# Antibody substitutions against an addiction module antidote protein

The target was an addiction module antidote protein.

Target sequence: METTRFDIADYLDSEEMIAEYLNTVLEDGDSSDLIVAIGHIAKSIGMTKIAEKTGMSRPSLYKALSDGAKPQFGTIMKVLKAIGGQIKVKPMSA

Starting antibody Fv: VH: QVQLVQSGAEVKKPGASVKVSCKAFGYTFTRYFIHWVRQAPGQGLEWVGWIRPHKGRTRYAQKFQGRVTMTRDTSISTAYMELSRLRSDDTAVYYCARGSLYLPGTFVSWGQGTMVTVSS VL: DIQMTQSPSSVSASVGDRVTIACQASQYVSSELNWYQQRPGKAPQLLIYKASRLKSGVPSRFSGSGSGTDFTLTINSLQPEDFATYYCQQEEYEPLTFGGGTKLEIK

The predicted pose of the binder on its target:
């Protein structure tokens, strides 16, 4: 049997799927899950494109989005804007 | 609370088919991979494949290719695994499991298991 | 396929002991390694993902370490509910594969 890489980035193939993935991570995950998820989205879009949009070097972008990384919130905001995302604050359930 | 509830035990003859169901509760069914994993009595765990309920895409371990079919019915949040041309070494507990969205091969929730016994 | 080799296949230990279980992948799987606990007659339950991250609600006496091909699950101060079978599982490559299991028995 041939082995093939099992990578969620290969399945993030529409804006709708990307948005659903990110929203699910925000609902269910912690901060390190969010970093990993943003990395998968950036990879599916293209790290070169995201680096250009953020003004970051590719090595810096890879380091910031690596598992276990603790990037500053400003870095996260840049990457979110570059992937076409926006953050909206919603009240906790009434 | 996330919950996966599977259909009841089955006893089958060699050459028959079995279809096991897995009904999902407490989350948006279409968002997550559903994996199937089996365990023969006294043995370890073996991955059978996955289905993405959104569009019904599937991937099967080569060992089961041609004998397994995974489907879903999104209107009742239920995944199915059908295994055909059963033989005695297919006797196992069959589990469905939900992947994590960001780590889809990490099995965060499991069904209770369905015993399938194939005997002549 | 990536073969996952667990050792030991079984271990007897007493409440309060420290137990270490090893898992070796036949190829580099980076940190894409999960650990499950399975009590007799029950479905497996996730303990650790990404080699070292504790699933929410899992007691801190469980820890995982390793990357690449060599991984370890450690249980500190063993409790009666920890007597179970433990499986490692890699998710770097399809087919997803499990170790053969380590049965932890009370003595």

All structures and binding outcomes here are predictions from modeled complexes, with nothing measured experimentally.

## Light-chain Q27Y

With light-chain Q27Y (numbered sequentially along each chain), predicted binding came out about equal to the starting design, which remained the template. This CDR-L1 glutamine only grazed target Thr3, and tyrosine found no lasting contact.

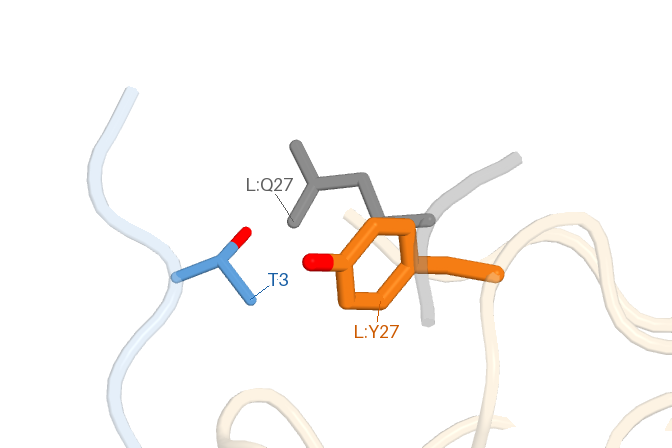
Light-chain Q27Y near target Thr3, with the old side chain gray, the new one orange and the target blue. In every panel, a dashed line is a polar contact in that particular model; only those that persist from model to model count as bonds in the text.

## Heavy-chain Y102T and light-chain E92V/E94D

The predicted effect of these substitutions, judged against the template, was neutral. In heavy-chain CDR-H3, Tyr102 had packed against target Val25 and hydrogen-bonded to Asp33; threonine instead touched Asp33 and Val36, with a backbone hydrogen bond to His40. Light-chain Val92 lost the salt bridge to target Arg5, but both CDR-L3 positions kept their backbone hydrogen bonds, which need no particular side chain.

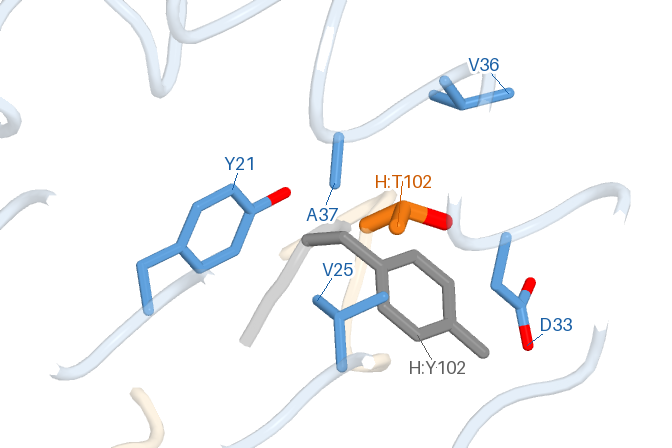
Heavy-chain Y102T near target Val25, Asp33 and Val36.

## Light-chain E94L

Relative to the template, light-chain E94L was predicted to bind better. Leucine preserved the backbone hydrogen bond to target Thr4 and the packing against Phe6, and also reached Met1. A nonpolar side chain plausibly suited those two hydrophobic neighbors better than a charged one. This candidate became the template.

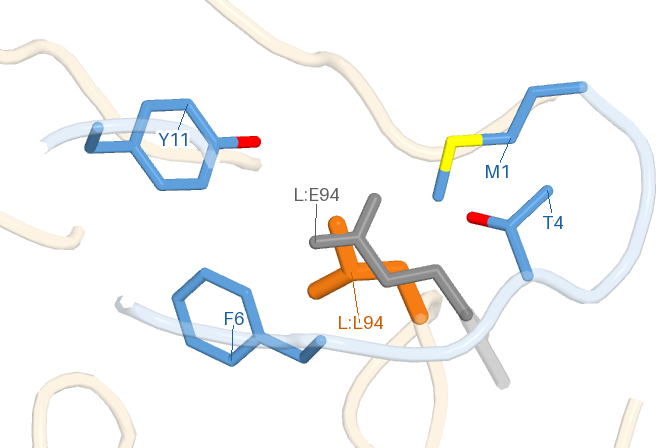
Light-chain E94L with target Met1, Thr4, Phe6 and Tyr11.

## Heavy-chain P104Q

The short version for heavy-chain P104Q: worse predicted binding. Glutamine still lay against target Phe6 and Ile8, but nearby heavy-chain Tyr102 lost contact with target Thr24 and Asp28. Proline's rigid ring may have held CDR-H3 in a useful shape.

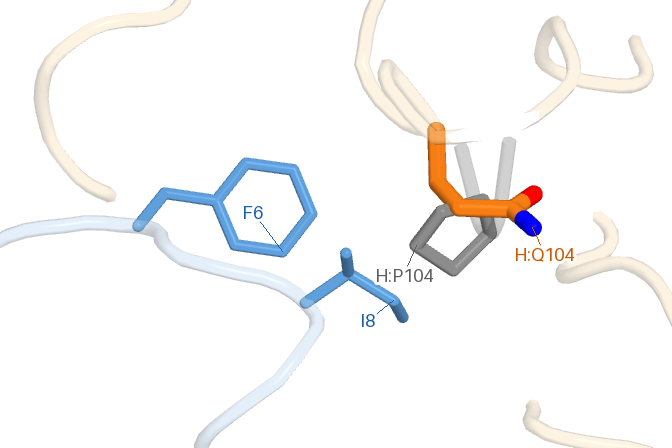
Heavy-chain P104Q beside target Phe6 and Ile8.

## Light-chain L94G

With light-chain L94G, computed binding came out weaker than for the template. Glycine removed the side chain that had touched target Met1 and Phe6. Lost packing is a reasonable guess at the cause, but this candidate could not be placed reliably on the target.

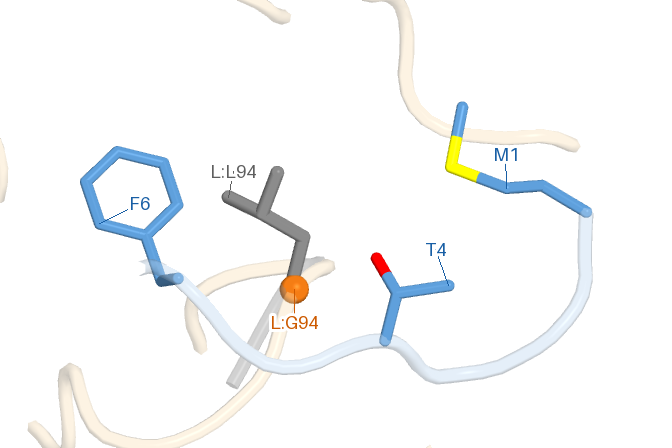
Light-chain L94G with target Met1, Thr4 and Phe6.

## Heavy-chain P104G

The effect of heavy-chain P104G on modeled binding, judged against the template, was a reduction. Proline had rested against target Phe6 and Ile8, whereas glycine merely brushed Phe6, and heavy-chain Trp50 lost its contact with that ring too. Both replacements thus suggested a need for proline's compact, rigid shape.

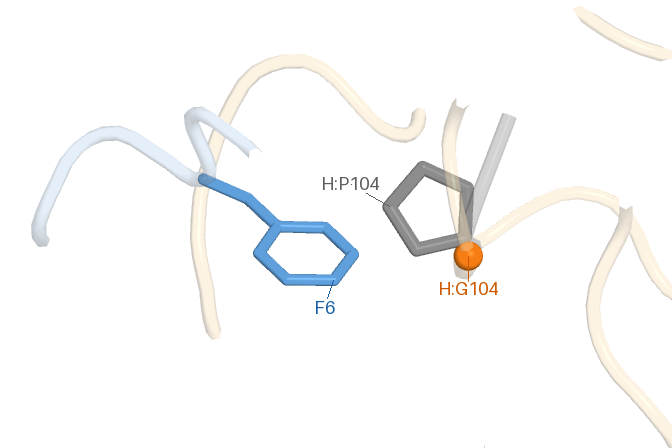
Heavy-chain P104G near target Phe6, with the old binder overlaid on the new pose.

## Heavy-chain R31K and light-chain E92D/L94T

Relative to the template, this candidate was expected to bind about the same. Heavy-chain Lys31 and light-chain Asp92 conserved their charges and their respective salt bridges to target Glu20 and Arg5. Light-chain Thr94 gave up target Met1 but added a hydrogen bond to Thr4, perhaps an even trade.

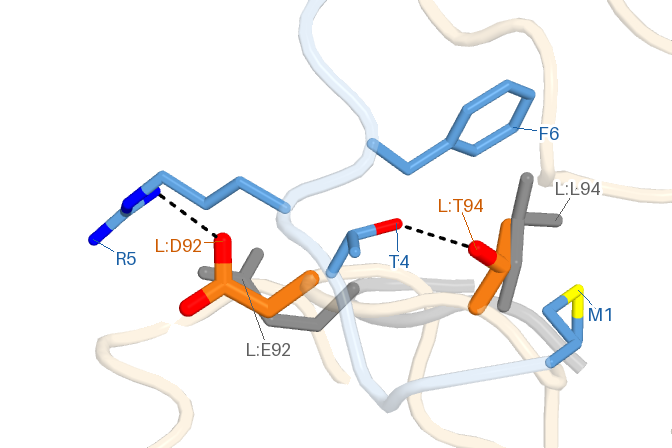
Light-chain E92D/L94T with target Met1, Thr4, Arg5 and Phe6.

## Heavy-chain R52E/G105S and light-chain L94E

The short version for this trio: likely no change in computed binding. Heavy-chain Glu52 lost arginine's hold on target Tyr11, heavy-chain Ser105 made no stable contact, and light-chain Glu94 no longer reached target Met1. Heavy-chain Arg57 and Arg59 may have compensated, gaining a salt bridge to target Asp13 and a hydrogen bond to Tyr11, respectively.

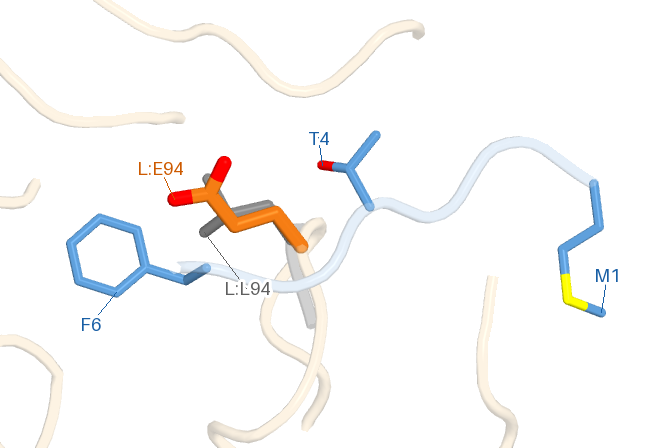
Light-chain L94E with target Met1, Thr4 and Phe6.

## Heavy-chain F33K

With heavy-chain F33K, predicted binding came out weaker than for the template. The CDR-H1 phenylalanine had nestled against target Phe6 and Tyr11. Lysine held neither, and heavy-chain Trp50 lost both as well, suggesting that a charge disrupted this aromatic cluster.

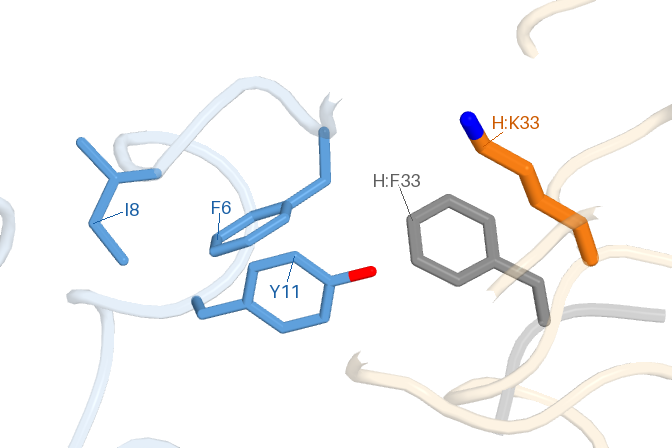
Heavy-chain F33K near target Phe6, Ile8 and Tyr11.

## Heavy-chain R57Q and light-chain Y49R/P95Q

Judged against the template, the modeled effect of these substitutions was neutral. Light-chain Arg49, in the framework, turned a glancing contact with target Asp28 into a salt bridge and a hydrogen bond, while light-chain Gln95 stayed against target Met1. Heavy-chain Gln57 largely let go of target Tyr11, possibly offsetting the gain.

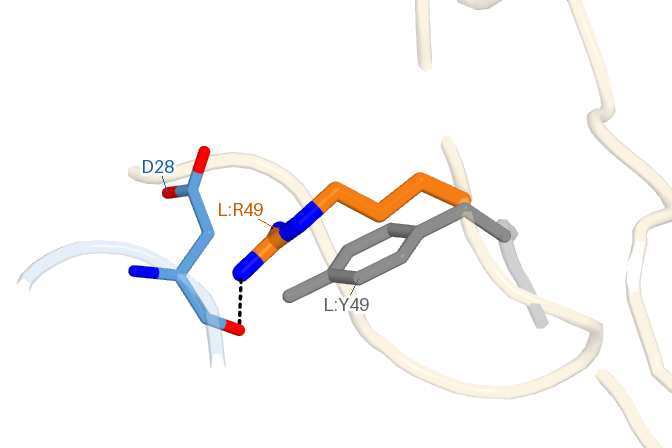
Light-chain Y49R beside target Asp28.

## Heavy-chain R52L

Relative to the template, heavy-chain R52L was predicted to bind far better. This CDR-H2 arginine had packed against target Tyr11 and hydrogen-bonded to its backbone. Leucine gave up that bond but contacted both Tyr11 and Met17, a largely nonpolar patch that probably suited it better.

Elsewhere, heavy-chain Arg31, Lys55 and Leu101 gained contacts with target Glu16, Asp13 and Ile8, respectively. The substitution joined light-chain E94L in the template.

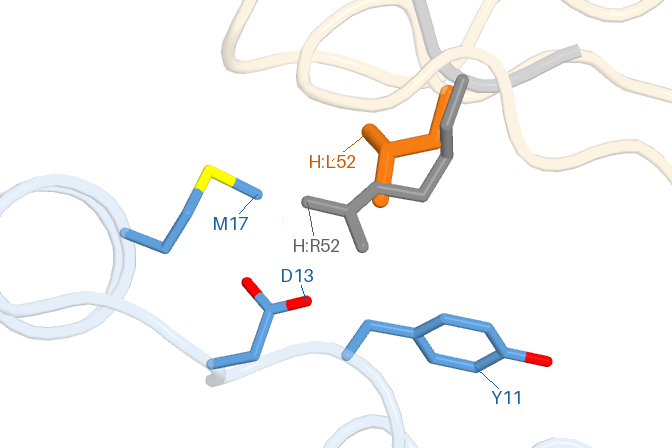
Heavy-chain R52L with target Tyr11, Asp13 and Met17.

## Heavy-chain R31F

The short version for heavy-chain R31F: no appreciable change in predicted binding. Phenylalanine covered target Glu16, Met17 and Glu20 as arginine had, without the salt bridge to Glu20. That charge pair was apparently dispensable.

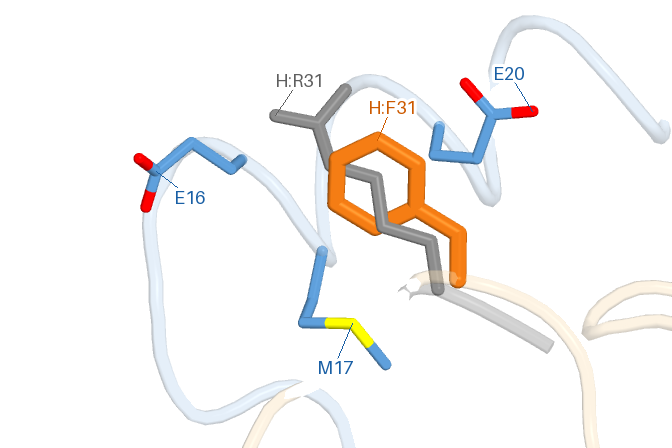
Heavy-chain R31F against target Glu16, Met17 and Glu20.

## Heavy-chain R31W

With heavy-chain R31W, modeled binding came out about equal to the template. Tryptophan met the same three helical target residues, so the larger ring found no additional partner. The template kept its arginine.

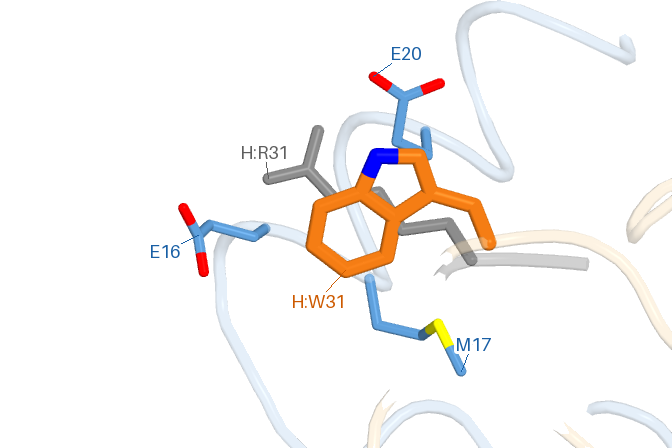
Heavy-chain R31W against target Glu16, Met17 and Glu20.

## Heavy-chain R31F/Y32H and light-chain L94Q

The predicted effect of this combination, judged against the template, was an improvement. Heavy-chain His32 retained tyrosine's hydrogen bond to target Glu20 and also touched Thr24. Light-chain Gln94 kept the contacts with target Thr4 and Phe6 while adding a hydrogen bond to Tyr11, which leucine's side chain cannot make.

Heavy-chain Phe31 again kept its packing and lost the salt bridge. It had been neutral alone, and the other two were never isolated, so no single substitution could take the credit. All three entered the template.

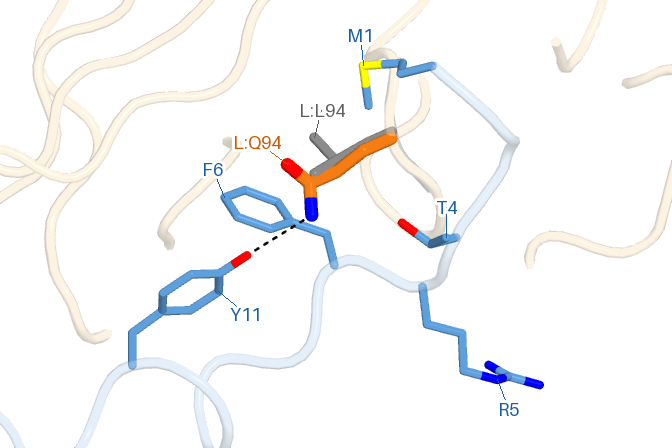
Light-chain L94Q near target Thr4, Phe6 and Tyr11.

## Heavy-chain F31M/H32Q/L101G

Relative to the template, this candidate was expected to bind far worse. Heavy-chain Met31 preserved the existing packing, and heavy-chain Gln32 held target Glu20 but lost Thr24. Heavy-chain Leu101 had lain against target Met17, Glu20 and Tyr21, whereas glycine made only faint contacts. Removing that hydrophobic bulk was a plausible cause, though it was not tested separately.

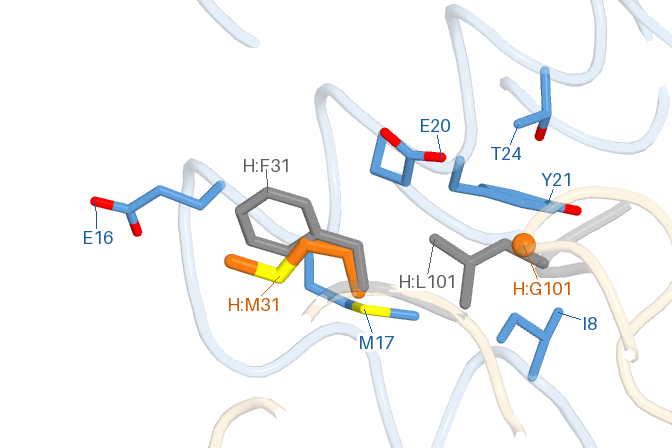
Heavy-chain F31M/L101G near target Glu16, Met17, Glu20, Tyr21 and Thr24.

## Heavy-chain R31F/Y32H/R52L and light-chain E94Q

The best design overall carried these four substitutions and was predicted to bind far better than the start, with a confidently modeled interface.

Final sequence: VH: QVQLVQSGAEVKKPGASVKVSCKAFGYTFTFHFIHWVRQAPGQGLEWVGWILPHKGRTRYAQKFQGRVTMTRDTSISTAYMELSRLRSDDTAVYYCARGSLYLPGTFVSWGQGTMVTVSS VL: DIQMTQSPSSVSASVGDRVTIACQASQYVSSELNWYQQRPGKAPQLLIYKASRLKSGVPSRFSGSGSGTDFTLTINSLQPEDFATYYCQQEEYQPLTFGGGTKLEIK

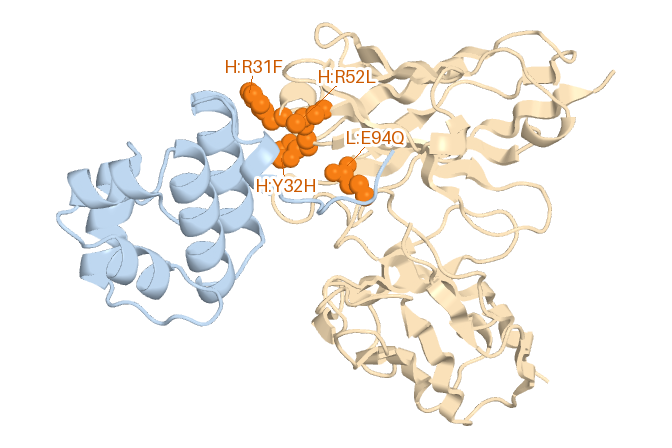
The final complex, with the target pale blue, the binder pale orange and the side chains that differ from the start as orange spheres.

## What this target wants

The predictions favored nonpolar packing around target Phe6, Ile8, Tyr11 and Met17, supplied by heavy-chain Phe33, Trp50, Leu52, Leu101 and Pro104. Leucine at heavy-chain 52 gave the clearest single gain.

Light-chain 92 and 94 paired with the target's backbone. Position 94 did well with leucine or, alongside heavy-chain Phe31 and His32, with a glutamine that both packed and hydrogen-bonded. Heavy-chain 31 accepted either basic or aromatic side chains.

The models argued against lysine at heavy-chain 33, replacing heavy-chain Pro104, and glycine at light-chain 94 or, less certainly, heavy-chain 101. Extra salt bridges brought no consistent predicted benefit, so preserving the hydrophobic contacts looked like the higher priority.